Designing a nanobody against a response regulator

The surface covered by this nanobody lies on a response regulator from the Bacteroidota/Chlorobiota group. It is built from helices, loops and a few strand residues, and it mixes aromatic and aliphatic side chains with charged ones, most of them acidic.

Target sequence: MNYEKKILLVDDDIDILEQNRILFESEGFEVAIAETSNDGYEKFLEFKPACAVIDLMMEEYDSGFVLAHKIKKHPMGKKIPVYIVTAVASQTGMQFESMTPEEQEWINADDVLNKPVVLEEIISRISDFYEKQTS

Starting nanobody: QVQLQESGGGLVQAGGSLRLSCAASGRTSRIILTGWFRQAPGKEREFVAAIILRSGLTNYADSVKGRFTISRDNAKNTVYLQMNSLKPEDTAVYYCAAIIGTGGDEIEAYWGQGTQVTVSS

A model of the two together, with the target as the first chain:
Amino acid sequence: MNYEKKILLVDDDIDILEQNRILFESEGFEVAIAETSNDGYEKFLEFKPACAVIDLMMEEYDSGFVLAHKIKKHPMGKKIPVYIVTAVASQTGMQFESMTPEEQEWINADDVLNKPVVLEEIISRISDFYEKQTS
Amino acid sequence: QVQLQESGGGLVQAGGSLRLSCAASGRTSRIILTGWFRQAPGKEREFVAAIILRSGLTNYADSVKGRFTISRDNAKNTVYLQMNSLKPEDTAVYYCAAIIGTGGDEIEAYWGQGTQVTVSS
């Protein structure tokens, strides 16, 4: 394991934040929480997390994308995994296709994940991210 | 439902320029971001550029930074990709894509049909 267990959780639902904080703390993570995009960015700068998990829609419908964009543009943020969490609805239409993980790259996040947050999945993705950096 | 129509592709010599357009119709008020992808024969589809429509924040693939510019005209529901200093490796089918919010924190993705860009050496 070649990363500090420090995670930033950003979600406007404080009950979900506290629930997820407890889960990650049980796995040895130090956890910072934020309820808005702006507070999330301030916490990112202060806490210097090894990973960020961001709810998509908070105070604005684009809040998660804006926060992920700001983090990934920062030199520290380029070096950490940033995940956006949302419910993704598939829709059949003439011009509509399901997004693949590779196509999600344009969202300026390291992945877009479905709710609910699955602790083991997040930890596995963090490990994979940091292993790619040392290869 | 959102429909996307690309235009502006074609054949151009290396060093030249093209401007792609992506016109959106339907429920366009829910579009969060619009972007461009490209796919060359035998290769995976790759990200080119994206813009968050409300904020105007942009992101670019490293391979196109400084040569391509994404922009928006929200009044026309249209996103543009200005491609300058084109290289043969820019040859691909270019796809416009949009992410829309459908309520709560759900999103959907819509794709255009693609437009061919061919850069001759």
């Amino acid at each position: 394991m070649n990363y500090e267990k420090k995670i930033l959780l950003v979600d406007d639902d404080i009950d979900i934040l506290e629930q997820n904080r407890i889960l990650f703390e049980s796995e040895g993570f130090e956890v910072a929480i934020a309820e808005t995009s702006n507070d999330g960015y301030e916490k990112f700068l202060e806490f210097k997390p090894a990973c960020a998990v961001i709810d998509l829609m908070m105070e604005e419908y684009d809040s998660g994308f804006v926060l992920a964009h700001k983090i990934k543009k920062h030199p520290m943020g380029k070096k950490i995994p940033v995940y956006i969490v949302t419910a993704v609805a598939s829709q059949t239409g003439m011009q509509f296709e399901s997004m693949t993980p590779e196509e999600q790259e344009w969202i300026n996040a390291d992945d877009v994940l479905n709710k609910p947050v699955v602790l083991e999945e997040i930890i596995s993705r963090i490990s994979d991210f940091y292993e790619k950096q040392t290869s | 439902q959102v429909q996307l129509q690309e235009s502006g592709g074609g054949l151009v010599q290396a060093g030249g320029s093209l401007r792609l357009s992506c016109a959106a119709s339907g429920r366009t008020s829910r579009i969060i971001l619009t972007g461009w992808f490209r796919q060359a024969p035998g290769k995976e589809r790759e990200f080119v550029a994206a813009i968050i429509l409300r904020s105007g924040l942009t992101n670019y693939a490293d391979s196109v930074k400084g040569r391509f510019t994404i922009s928006r005209d929200n009044a026309k529901n249209t996103v543009y990709l200005q491609m300058n200093s084109l290289k043969p490796e820019d040859t691909a089918v270019y796809y416009c894509a949009a992410i829309i919010g459908t309520g709560g924190d759900e999103i959907e993705a819509y794709w255009g049909q693609g437009t061919q860009v061919t850069v001759s050496s």

Residues are numbered sequentially along each chain, not by an antibody scheme. Each mutant is built on, and compared with, the baseline, meaning the best design so far. All structures and binding effects described here are computed, not measured.

Mutant 1. I32Y puts a large aromatic side chain into CDR1. The starting nanobody cannot be placed reliably on the target, so the partners of its I32 are unknown. The substitution is predicted to impair binding and is dropped. The mutant's placement is also uncertain, leaving no contacts to explain the loss.

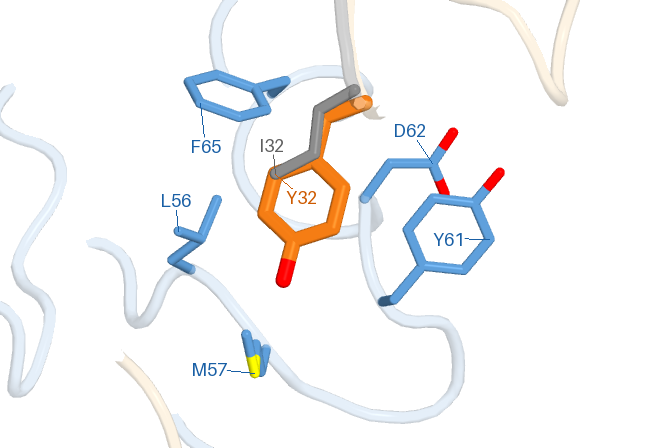
I32Y near target L56, M57, Y61, D62 and F65, with the old side chain in gray, the new one in orange and target residues in blue. The close-ups each come from a single predicted structure, whose polar contacts are dashed; only those that persist from model to model count as bonds in the text.

Mutant 2. I52V removes one carbon from a CDR2 side chain whose contacts are likewise undefined. The modelled interaction gets weaker, so I52 stays. Lost hydrophobic reach is a possible cause, but there is no dependable pose to confirm it.

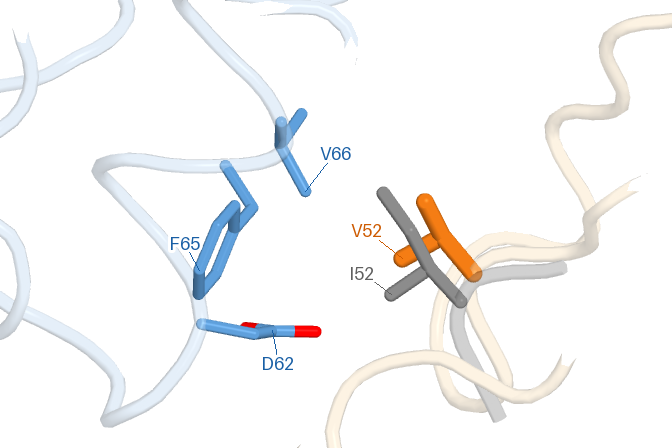
I52V beside target D62, F65 and V66.

Mutant 3. Y110F takes the hydroxyl from a CDR3 tyrosine with no assignable partners. Predicted binding is essentially unchanged, and the baseline stands. The phenylalanine makes no consistent contact with the target, which suggests that this position contributes little.

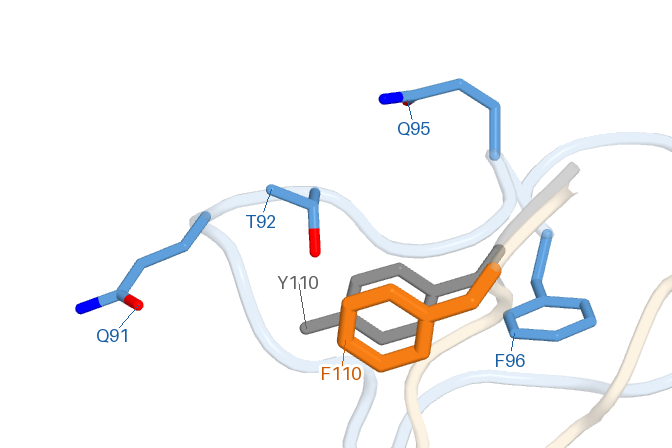
Y110F with target Q91, T92, Q95 and F96.

Mutant 4. Y110I replaces the same tyrosine with a branched aliphatic residue. This mutant scores about level with the baseline and is not kept. Its pose is unresolved, but the ring appears to matter no more than the hydroxyl at this stage.

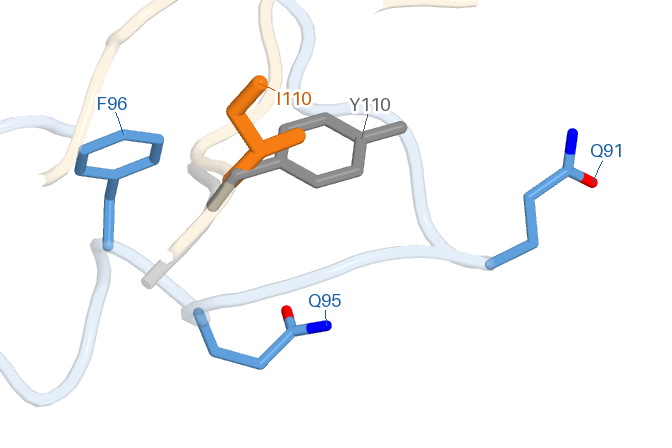
Y110I with target Q91, Q95 and F96.

Mutant 5. I107P introduces proline into CDR3, in place of an isoleucine whose contacts cannot yet be read. The substitution is expected to reduce affinity and is discarded. The model again gives no reliable placement; proline may distort the loop, remove useful hydrophobic bulk, or both.

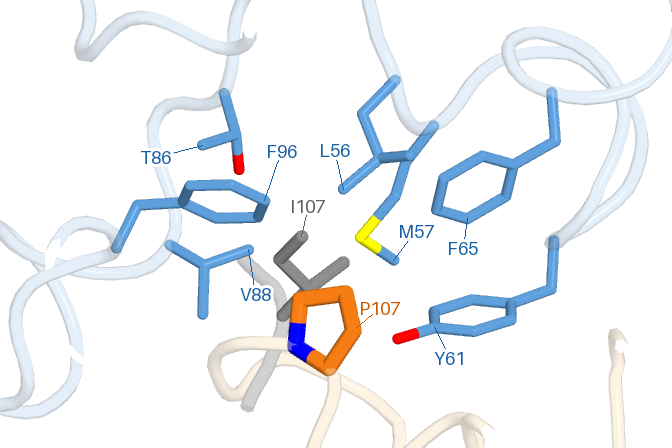
I107P among target L56, M57, F65, T86 and F96.

Mutant 6. T34V exchanges a hydroxyl for a methyl group at a CDR1 position with no known partners. It is predicted to improve binding and becomes the baseline. V34 has no persistent contact with the target, so the benefit is probably indirect, perhaps through better packing within the nanobody.

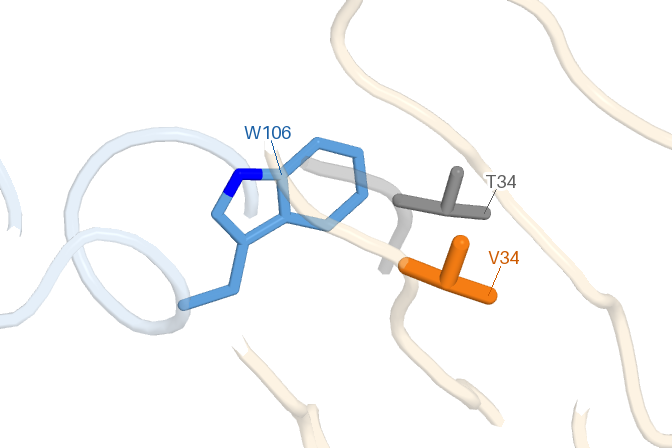
T34V shown with target W106.

Mutant 7. G101A/E106A places two alanines in CDR3. In the baseline, binder G101 only grazes target M57, and binder E106 brushes target M57 and A89. The modelled interaction gets stronger, and both substitutions are carried forward. The new A101 rests against target Y61, and A106 against target A89. Elsewhere, binder S29 gains a backbone hydrogen bond to target Y61, and binder R54 a salt bridge to target D62. A stiffer loop and one fewer negative charge facing an acidic surface could both help, but their effects cannot be separated.

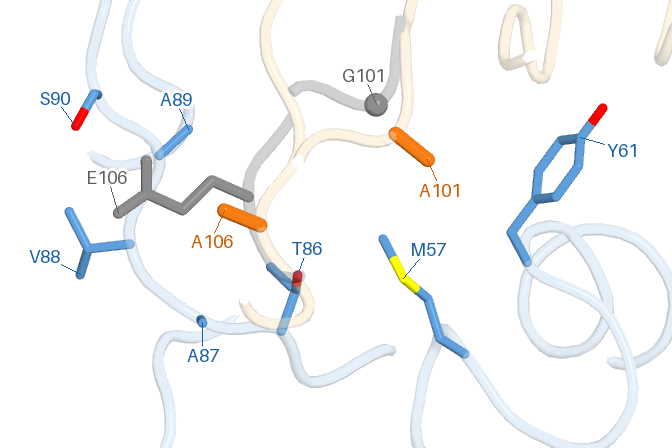
G101A/E106A near target M57, Y61, T86 and A89.

Mutant 8. L33V shortens a CDR1 leucine that lies against target F65 and W106. The mutant scores below the baseline, and leucine is retained. Valine still touches both rings and binder N59 gains contact with target N108, but binder I99 loses target F96. The shorter, β-branched side chain probably fits this aromatic patch less snugly.

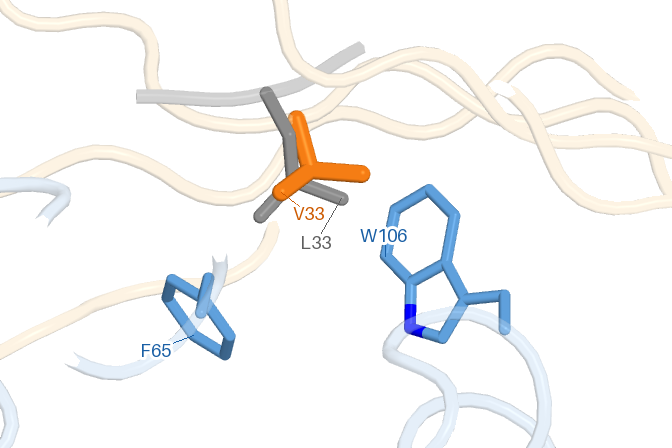
L33V beside target F65 and W106.

Mutant 9. A109K puts a long, positively charged side chain into CDR3, where alanine makes only glancing contact with target M94. It is predicted to boost binding greatly and joins the baseline. K109 lies against target F96, E103 and W106 and forms a salt bridge with E103. Binder framework residue R45 also pairs with target E102, although binder S29 loses its hydrogen bond and binder I99 parts from target I107. Lysine seems to suit this site in two ways: its methylene groups cover aromatic surface, and its charged tip meets a carboxylate.

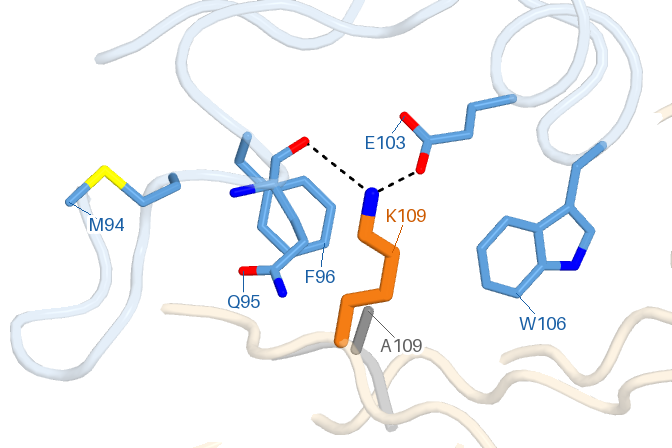
A109K with target M94, F96, E103 and W106.

Mutant 10. R54K alters a CDR2 arginine that contacts target E60 and D62 and forms a salt bridge with the latter. Expected affinity hardly moves, so arginine stays. Lysine pairs with E60 instead while still touching D62, suggesting that either cation can serve this acidic loop.

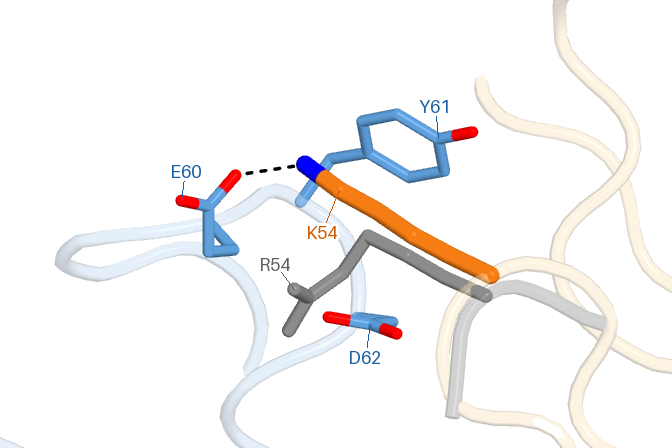
R54K next to target E60, Y61 and D62.

Mutant 11. K109P replaces the CDR3 lysine that contacts target F96 and W106 and pairs with target E103. The substitution is predicted to diminish binding and is rejected. Proline merely skims target M94. Also lost are the salt bridge from binder R45 to target E102, a hydrogen bond from binder N59 to the backbone of target E105, and contact between binder I107 and target T86. A new salt bridge from binder D105 to target K115 apparently cannot make up for these and for the lysine's own contacts.

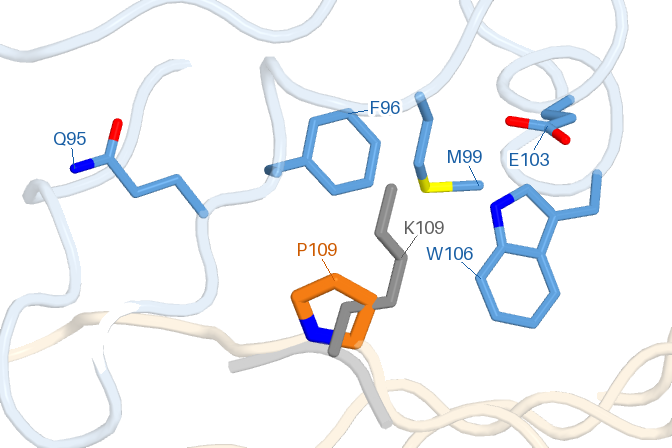
K109P with target Q95, F96, M99, E103 and W106.

Mutant 12. L33R/L57V changes two leucines: L33 in CDR1, which here contacts target W106 and I107, and L57 in CDR2, which contacts target H69. The modelled interaction gets far weaker, and neither substitution is kept. Both new residues retain those partners, and binder R33 and N59 each gain a hydrogen bond to the backbone of target W106, so the contacts alone do not explain the drop. Burying a charge in a hydrophobic patch is a plausible cost, but L57V may share responsibility.

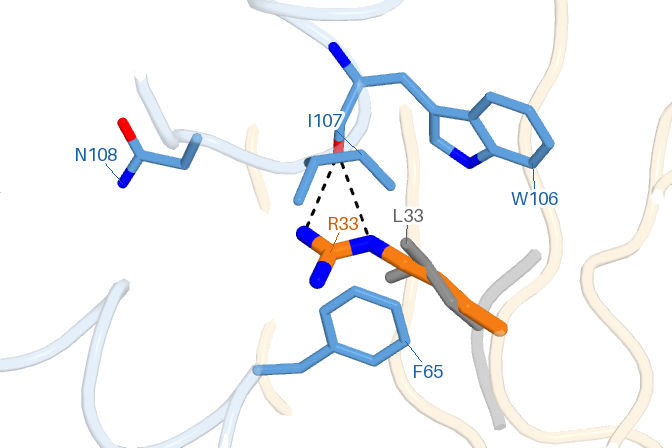
L33R among target F65, W106, I107 and N108.

Mutant 13. I32M gives CDR1 a longer, unbranched side chain where isoleucine meets target Y61, D62 and F65. The mutant scores on a par with the baseline, which is left unchanged. Methionine keeps those partners and reaches target L56, while binder A101 loses target M57. The gain and loss may roughly cancel.

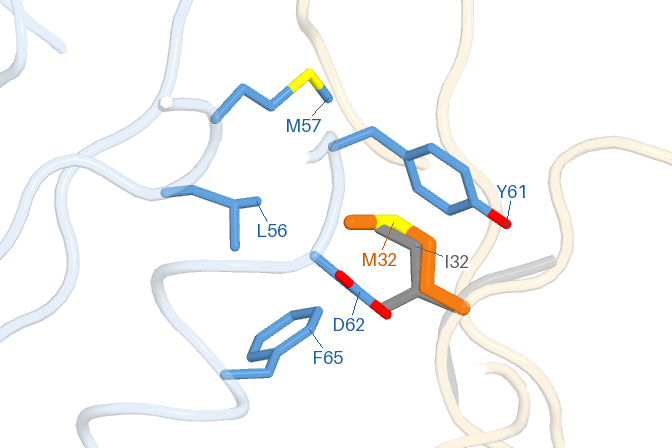
I32M near target L56, M57, Y61, D62 and F65.

Mutant 14. I31P places proline in CDR1, at an isoleucine that only brushes target Y61. It is expected to enhance affinity and is adopted. Proline touches Y61 just as lightly, and binder A101 loses contact with target M57, so direct contacts do not account for the gain. Proline may instead hold the loop in a shape that presents neighboring I32 and L33 to the target.

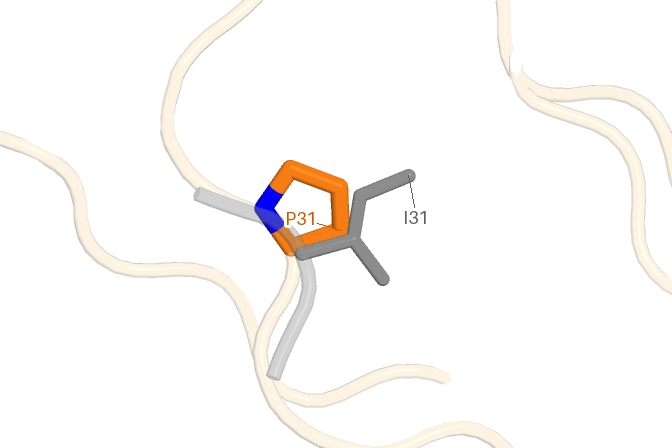
I31P, with no target residue near enough to be drawn.

Mutant 15. K109P is now made on the baseline containing P31, where the lysine still lies against target F96, E103 and W106 and pairs with E103. The mutant scores far below the baseline, so lysine remains. Proline contacts target Q95 and F96, while binder A50 and I99 pick up target W106 and I107, respectively. However, the E103 salt bridge is gone, and binder F37, R45 and F47 all lose target E102. Together with mutant 11, this suggests that K109 also helps seat the framework against the acidic helix.

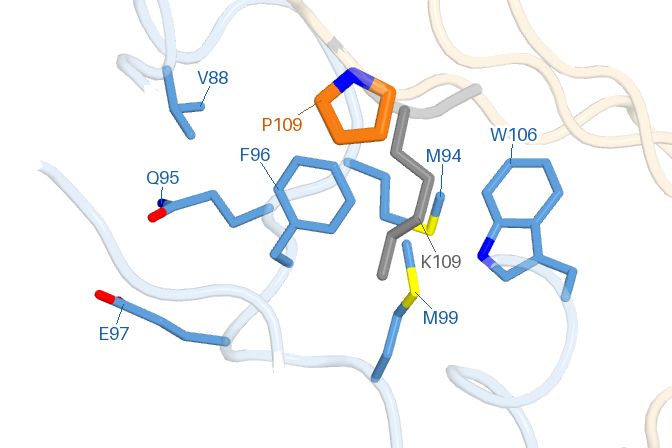
K109P with target V88, M94, Q95, F96 and W106.

The best design is mutant 14, which carries I31P/T34V/G101A/E106A/A109K. It is predicted to bind far better than the starting nanobody, and its interface is modelled with confidence.

Final nanobody: QVQLQESGGGLVQAGGSLRLSCAASGRTSRPILVGWFRQAPGKEREFVAAIILRSGLTNYADSVKGRFTISRDNAKNTVYLQMNSLKPEDTAVYYCAAIIATGGDAIEKYWGQGTQVTVSS

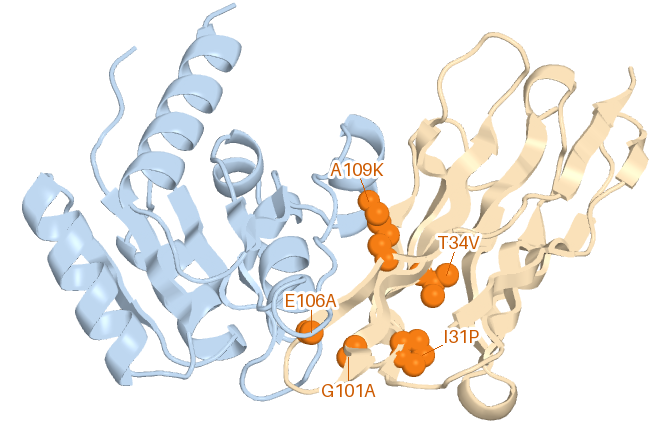
The final complex, with the target in pale blue, the nanobody in pale orange and side chains that differ from the start as orange spheres.

The predictions favor a binder that covers the target's aromatic residues with nonpolar side chains. Target W106 is met by binder L33, F37, F47, A97 and I99, and target F65 by binder I32, L33, I52 and I99. Binder I107 covers target L56, T86 and F96. Leucine is preferred at binder position 33 and isoleucine at 52 and 107, while position 32 accepts isoleucine or methionine.

Around this patch, the models favor positive charges facing the target's carboxylates. Lysine at binder position 109 is the clearest case, reaching target E103 while lying against F96 and W106. Binder R45 pairs with target E102, and arginine or lysine at position 54 serves target E60 and D62. The predictions also favor binder P31 and V34, probably for their effect on loop shape, and A101 and A106 as a pair.

The substitutions to avoid, by the same predictions, are valine at binder position 33, the L33R/L57V combination and proline at 109. I32Y, I52V and I107P are also disfavored, although they are tested only before the nanobody has a well-defined pose.